# Fitting a nanobody to a MaoC-like domain

A strand on a protein's surface poses an awkward chemical problem. Its backbone offers hydrogen bonds only to a partner in register, while its side chains may present charge and grease side by side. Our target, a bacterial MaoC-like domain-containing protein, offered such a strand near a flexible, largely nonpolar N-terminal stretch.

The target: MQFIAWGGIVAGIASFRFSDLSEGQEFAFDVAIRAEDIDTYARVSGDVSPLHMDAAFAKQRGFRGRVAHGGLLGAYISRMVGVHCPGQNALLQALDLKFLKPFYEGDTAHVTAQVDMLSAATQVMVLKVQITDASTGQVHVRGKAQVGFTRSIGE

The starting nanobody: QVQLQESGGGLVMTGGSLRLSCAVSGRTKILNIMAWFRQAPGKEREFVSGMILFEPSTYSADSVKDRFTISRDKTKNTVYLQMNSLKPEDTAVYYCAAGKRYSANLYQLLKSSYYWGQGTQVTVSS

Co-folded model of the target and the binder:
């Protein structure tokens, strides 16, 4: 069964086991941040703060327009982990992000991960993650994700 | 470091077939992508066919999608390009390429930094 990837080539959900991965492997995807995505995140999260929902409010505070939630950007890291690296076997254990610059509706986010560390003793992977503005190349978010691995009972 | 060595190029008649090989060595475990590109005289290098190494997905340019097939032999660390129904416009130097970055977007995948082979000449005569 294939999933339709938003804005790109459809690849299935990855199924890397810990032993399949090597330090230095890299993964990426682009996502266009649309007004309806911000609206949907507000609805799901309950975060209806006017910085995200009211362009005039945001502009009066010196922002270019509606600011994408930091949590929405974290959701793109959740996609990286659950779909691409390692995919279906993932258990996201910790996420440490710094929000350096805002994203706005209409921006395109370039989401990247690199396998930073693999601990055989604990079967834990650390990903170095970044989200850059696709048009400027500037880093807007950086951090790390700590990822464990699950497996089927009886295998 | 990753090293790539193409082989299998040559002269072939229109309508013929040819199989290119790409031997991959070095730090191959970091690779996510293998691809073939080609460059005809006076033209820019163009994408031909590619594969995602951790799943069965393959991609080919529209001009070759019904005639060329990319494949891999994991045991030999070798990638192939089977070229059928060859036409004079397929004449080019064919390059094997390997990438450590997988991108879910075709445009970003085509722009990725690759390790490159030295190329192998394919000439299709009338």
């Amino acid at each position: 069964m294939q999933f339709i990837a938003w804005g790109g080539i459809v690849a299935g959900i990855a199924s890397f086991r810990f032993s399949d991965l090597s330090e230095g492997q890299e993964f990426a995807f682009d996502v266009a941040i649309r007004a309806e995505d911000i609206d949907t995140y507000a609805r799901v999260s309950g975060d209806v703060s006017p910085l995200h929902m009211d362009a005039a409010f945001a502009k009066q505070r010196g922002f270019r327009g509606r600011v994408a939630h930091g949590g929405l950007l974290g959701a793109y890291i959740s996609r990286m982990v659950g779909v691409h690296c390692p995919g279906q076997n993932a258990l996201l254990q910790a996420l440490d992000l710094k929000f350096l610059k805002p994203f706005y509706e209409g921006d395109t986010a370039h989401v990247t991960a690199q396998v930073d560390m693999l601990s055989a003793a604990t079967q834990v992977m650390v990903l170095k993650v970044q989200i850059t503005d696709a048009s400027t190349g500037q880093v807007h978010v950086r951090g790390k994700a700590q990822v464990g691995f699950t497996r089927s009972i009886g295998e | 470091q990753v090293q790539l060595q193409e082989s299998g190029g040559g002269l072939v008649m229109t309508g013929g077939s040819l199989r290119l090989s790409c031997a991959v060595s070095g730090r191959t475990k970091i690779l996510n992508i293998m691809a073939w590109f080609r460059q005809a005289p006076g033209k820019e290098r163009e994408f031909v066919s590619g594969m995602i190494l951790f799943e069965p997905s393959t991609y080919s340019a529209d001009s070759v999608k019904d005639r060329f097939t990319i494949s891999r032999d994991k045991t030999k660390n070798t990638v192939y390009l089977q070229m059928n129904s060859l036409k004079p416009e397929d004449t080019a130097v064919y390059y094997c390429a390997a990438g450590k970055r997988y991108s879910a977007n075709l445009y970003q995948l085509l722009k990725s930094s690759y390790y490159w082979g030295q190329g192998t000449q394919v000439t299709v005569s009338s």

Every structure and binding effect here was computed, and none was measured. Numbering runs sequentially along each chain, without an antibody scheme.

In the starting model, the nanobody's CDR3 paired backbone to backbone with target E26 and A28, with CDR1 and CDR2 adding contacts nearby. A script chose the swaps, all in the nanobody, and made each mutant from the best design so far, the parent sequence.

## N105T

We began in CDR3, where N105 lay against target D30 and hydrogen-bonded to its backbone. Under N105T, the predicted interface became far weaker. No reliable bound arrangement emerged. Threonine is shorter and branches near the backbone, which may have suited this spot poorly.

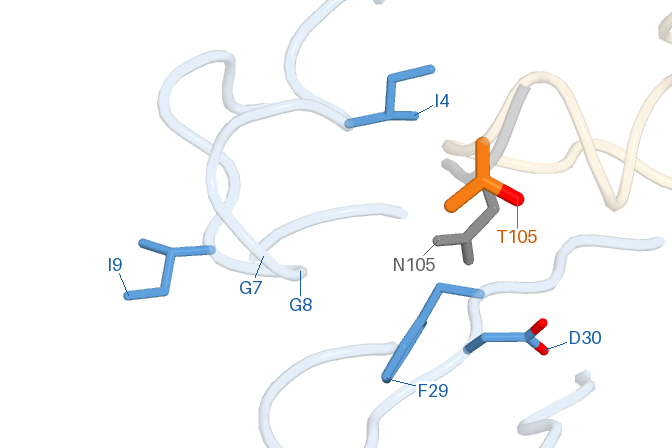
N105T near target F29 and D30, with the old side chain gray, the new one orange and target residues blue. Each close-up shows one of several predicted models, with close polar atoms joined by dashes; the text follows the consensus of the predictions, so the two can differ.

## L109Q

L109, also in CDR3, had no lasting contact with the target. Checked in silico, L109Q looked like a downgrade. The nanobody shifted: Q109 formed a backbone hydrogen bond with target I4, its F37 met I4 too, and its I33 and A35 met target W6. Those additions evidently did not make the new placement a better one.

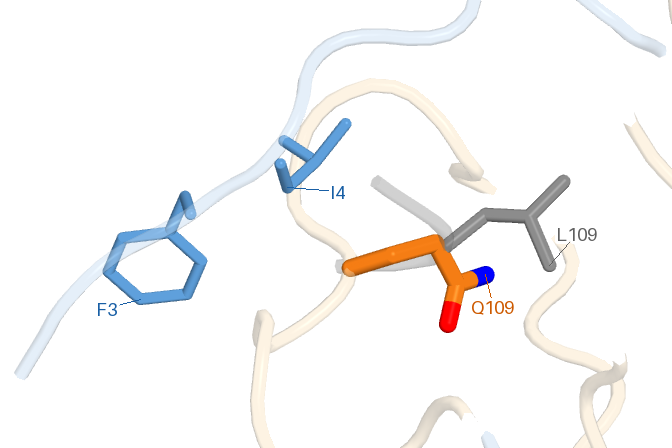
L109Q beside target F3 and I4.

## F54Y

In CDR2, F54 nestled against target F16 and F27. Relative to the parent sequence, F54Y made the predicted interaction far weaker. The complex could not be modelled with confidence. Tyrosine adds only a hydroxyl, but burying one among nonpolar rings without a partner is probably costly.

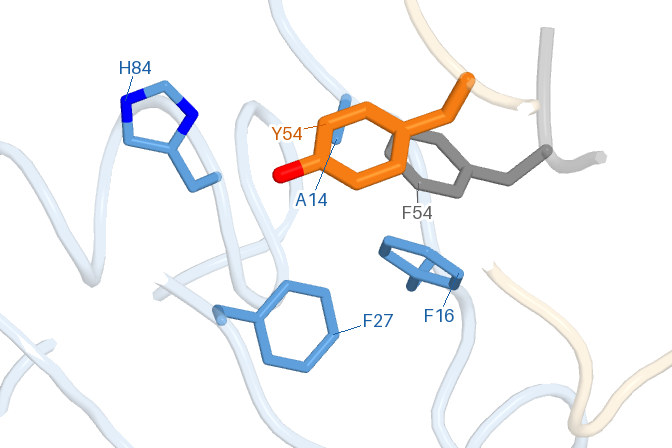
F54Y among target A14, F16, F27 and H84.

## F54Y and Y102L

This mutant combined F54Y with a swap at CDR3's Y102, which touched target F27 and paired with the backbone of E26 and A28. Against the target, it was predicted to perform far worse than the parent sequence. Its placement was uncertain. Since F54Y alone had done the same, we learned little about leucine.

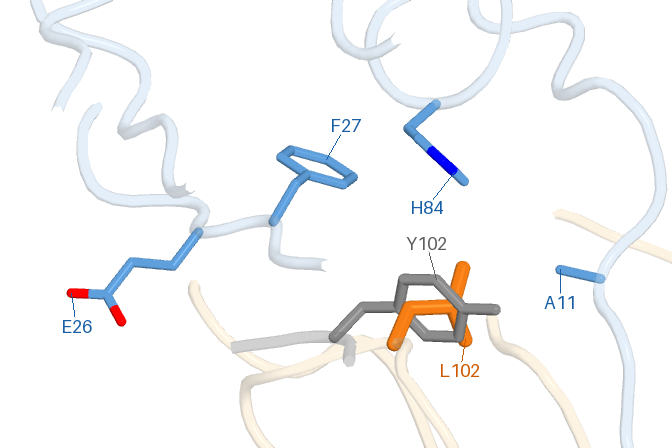
Y102L near target E26, F27 and H84.

## Y102M and S103E

Here Y102, resting on target F27, became methionine, and S103, which grazed target A28, became glutamate. The calculation marked this mutant as likely looser than the parent sequence. M102 kept the backbone pairing and the F27 contact, while E103 only brushed target I9, A28 and H110. The nanobody's N105, however, lost its hold on target D30. Either swap might have disturbed the loop.

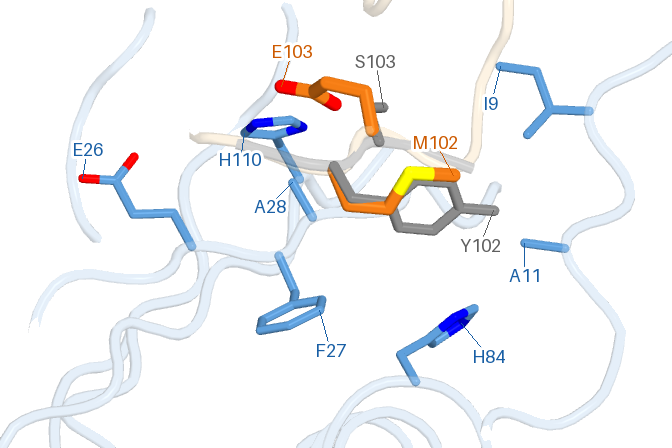
Y102M and S103E with target I9, F27, A28 and H110.

## R27H and K29Q

In CDR1, R27 hydrogen-bonded to the backbone of target E23, and K29 skimmed target S22 and Q25. Together, R27H and K29Q greatly weakened predicted binding. No trustworthy complex appeared. Losing arginine's reach, or positive charge near an acidic residue, could explain this, but the swaps were not separated.

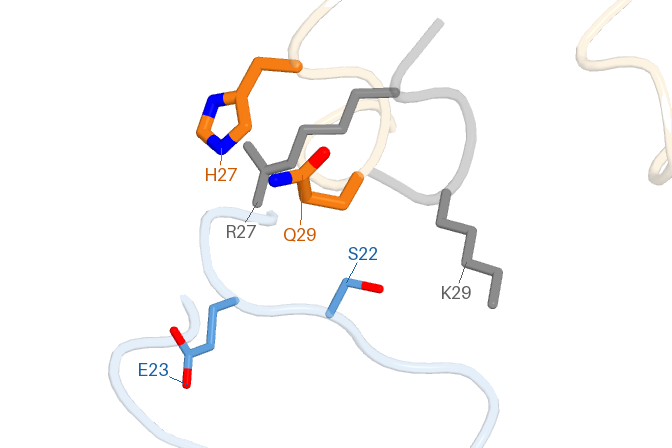
R27H and K29Q near target S22 and E23.

## N105K

We returned to N105 and its hydrogen bond to the backbone of target D30. With N105K, the modelled interface became far weaker. The nanobody found no convincing placement, although lysine might seem a natural partner for aspartate. Taken with threonine, this suggested that asparagine's compact amide geometry mattered more than charge.

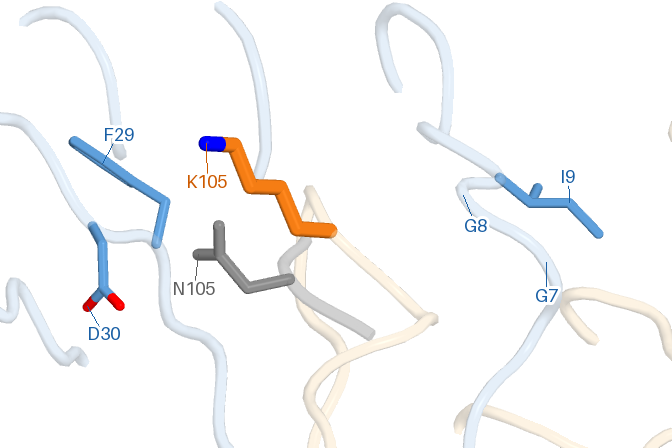
N105K near target I9, F29 and D30.

## F54M

Methionine next replaced F54, the ring between target F16 and F27. In silico, F54M looked like a severe downgrade. No dependable pose remained. With both a flexible nonpolar chain and a hydroxylated ring faring badly, the site seemed to need something flat and wholly nonpolar.

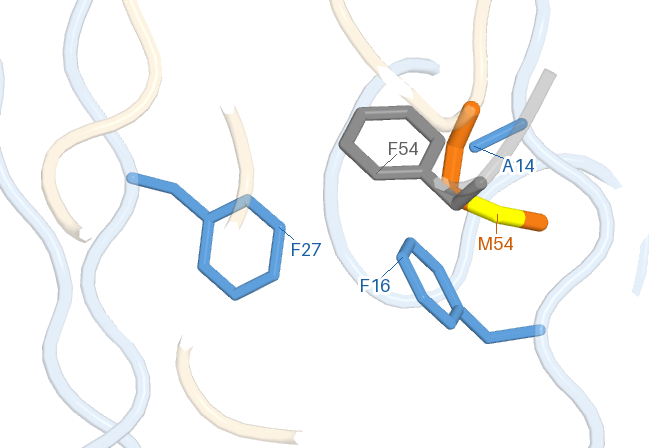
F54M against target A14, F16 and F27.

## S103G

S103 made only glancing contact with target A28. Compared with the parent sequence, S103G made the computed interaction far weaker. The binding mode became uncertain, which so slight a contact cannot explain. Perhaps glycine loosened the backbone between the nanobody's Y102 and A104, both paired with the target strand.

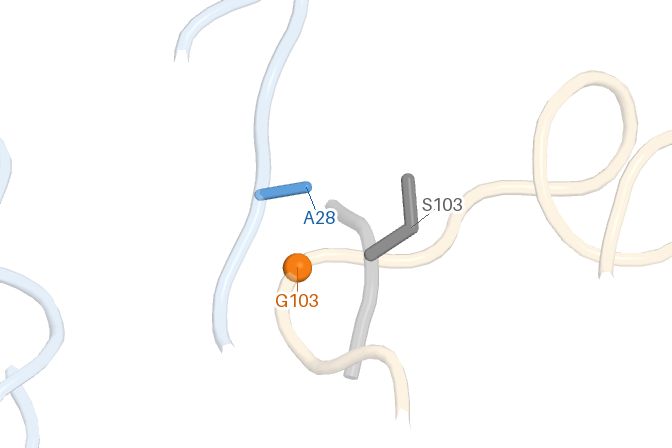
S103G beside target A28.

## K29Y and R101H

K29 lay at the fringe of target S22 and Q25, while CDR3's R101 touched target E26 and A28 and formed a salt bridge with E26. The K29Y, R101H form performed far worse than the parent sequence in the prediction. It gave no credible complex. Mostly neutral histidine would probably forfeit the salt bridge, though K29Y may have contributed.

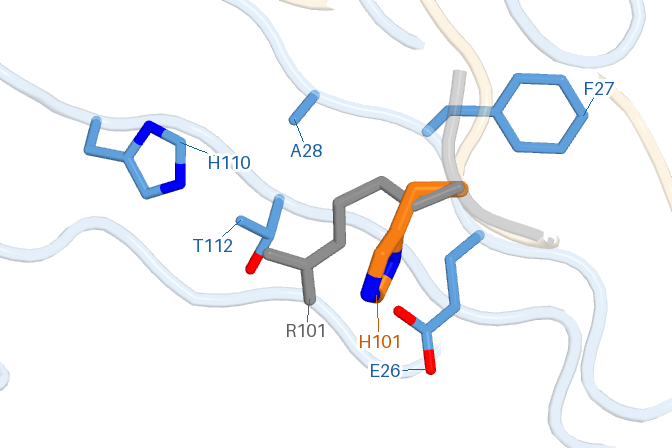
R101H, laid onto the earlier design's pose, near target E26, A28 and H110.

## E55I

CDR2's E55 rested on target A11. The E55I mutant came out as likely on a par with the parent sequence, which we kept. I55 touched target A11 and G12, and the nanobody's Y102 gained target H84. The charge appeared dispensable, but the extra contact brought no clear benefit.

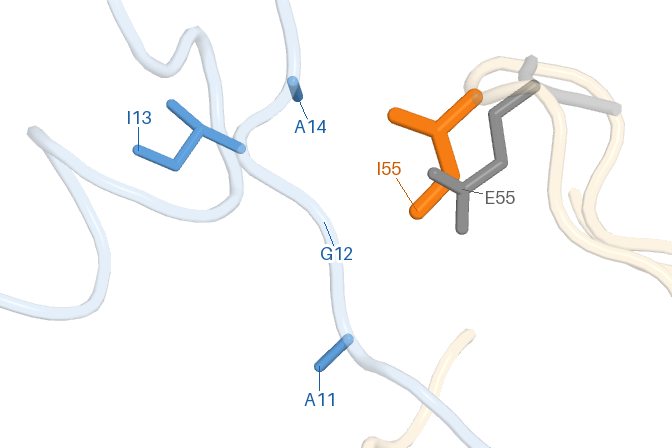
E55I along target A11, G12, I13 and A14.

## L31R and L106W

L31 in CDR1 scarcely reached target Q25, and L106 in CDR3 had no consistent target contact. L31R with L106W sharply weakened predicted binding. No pose could be trusted, and the old contacts did not explain why. Either leucine might have helped shape its loop.

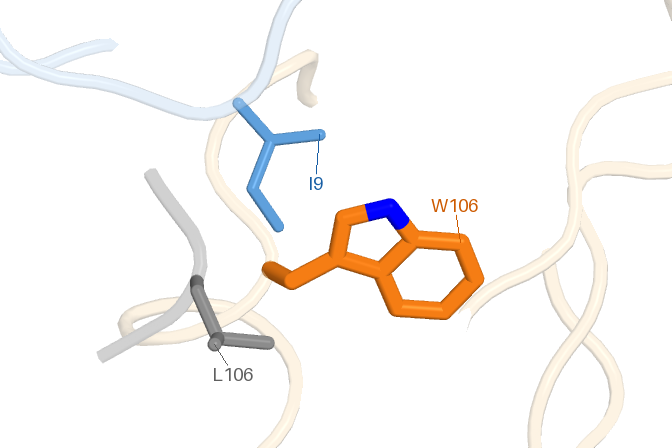
L106W, laid onto the earlier design's pose, near target I9.

## K100R

CDR3's K100 held target E26 through backbone pairing, packing and a salt bridge. Under K100R, the predicted interface became far weaker. The model settled on no firm arrangement. Because the charge was preserved, arginine's longer, broader shape was the likelier problem.

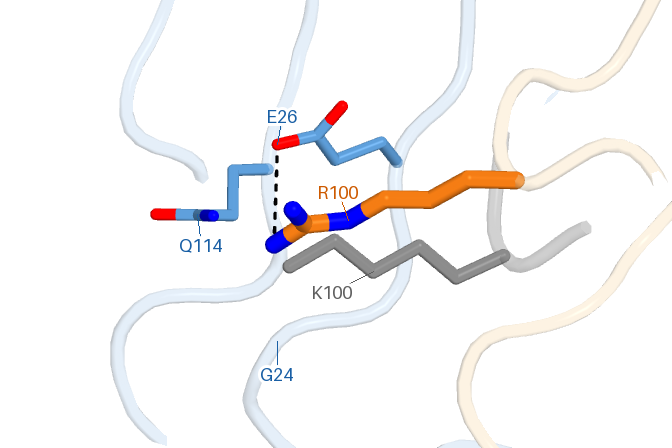
K100R near target G24, E26 and Q114.

## E55L and Y59W

In CDR2, E55 touched target A11 and Y59 touched target I9. Checked computationally, E55L with Y59W looked like an upgrade, and it became the parent sequence. L55 now met target G12, and W59 met target I4. The nanobody's K29 and P56 gained hydrogen bonds to the backbone of target S19 and Q2, respectively. Its I30 reached target Q25, while its R101 left target A28.

Greasier side chains plausibly suited the nonpolar N-terminal stretch. Neither swap was tested alone, however, so the credit belonged to the pair.

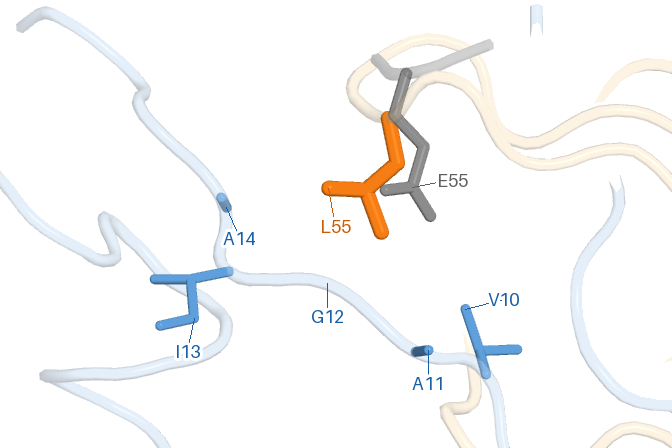
E55L along target V10, A11, G12 and I13.

## Q108L

In CDR3, Q108 hydrogen-bonded to target D30 and lay against target H110. Relative to the new parent sequence, Q108L made the predicted interaction stronger, and it too was carried forward. L108 packed against target F29, D30 and H110, while the nanobody's S57, T58 and W59 let go of target I4. Covering that patch with a nonpolar side chain seemed worth more than a hydrogen bond for which water could compete.

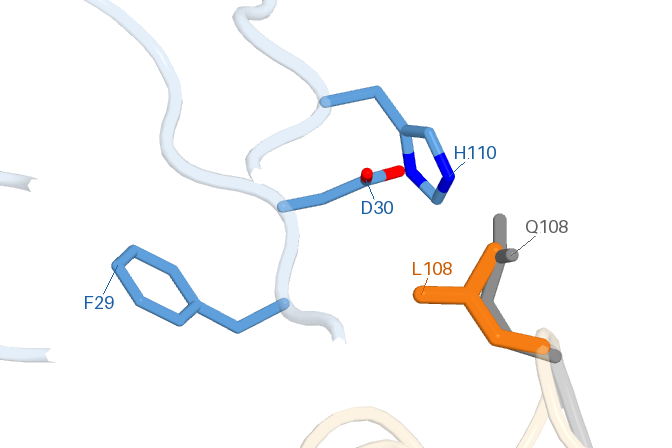
Q108L against target F29, D30 and H110.

## N105T again

N105 still lay against target D30, bonded to its backbone, when threonine was tried in this updated background. The mutant was predicted to perform far worse than the parent sequence. T105 kept both contacts, but the nanobody shifted: its Y102 lost target H84, and its L108 lost target F29 and H110. Asparagine therefore seemed to position the surrounding loop as well as supply a hydrogen bond.

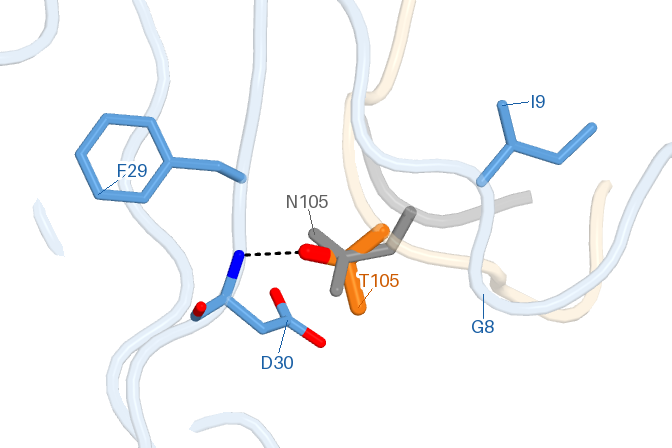
N105T near target G8, I9, F29 and D30.

## What this target wanted

The best design carried E55L, Y59W and Q108L. It was predicted to bind far better than the start, with a confidently modelled interface.

Its sequence: QVQLQESGGGLVMTGGSLRLSCAVSGRTKILNIMAWFRQAPGKEREFVSGMILFLPSTWSADSVKDRFTISRDKTKNTVYLQMNSLKPEDTAVYYCAAGKRYSANLYLLLKSSYYWGQGTQVTVSS

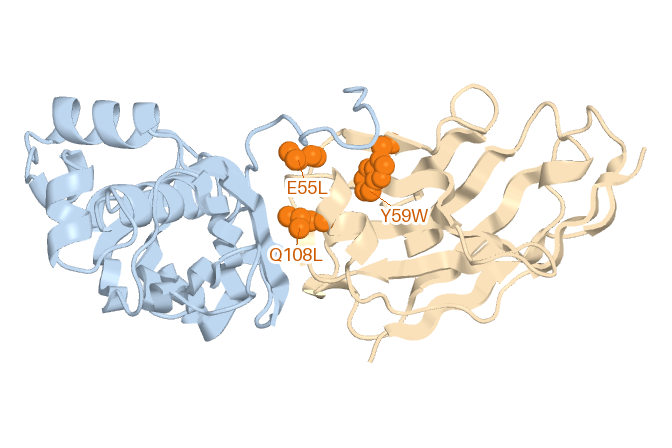
The final complex, with the target pale blue, the nanobody pale orange and side chains differing from the start as orange spheres.

The predictions favored a CDR3 held in register with the target strand, with the nanobody's K100, Y102 and A104 pairing with the backbone of target E26 and A28. They favored lysine at 100 and, less certainly, arginine at 101 for salt bridges to target E26, serine at 103, and asparagine at 105 against target D30. In CDR1, R27 and N32 added hydrogen bonds along target E23 to E26.

Around that core, the models preferred nonpolar packing: phenylalanine at 54 against target A14, F16 and F27, leucine at 108 over target F29 and H110, and the L55, W59 pair on the N-terminal stretch. In the final model, target W6 gathered the nanobody's F47, W59, L106 and L110, though contacts with this stretch varied between designs and deserved less trust.

The predictions argued against glycine at 103, glutamine at 109, lysine at 105, and seemingly mild swaps such as F54Y, K100R and N105T. At the core of this interface, shape appeared to matter more than chemical resemblance.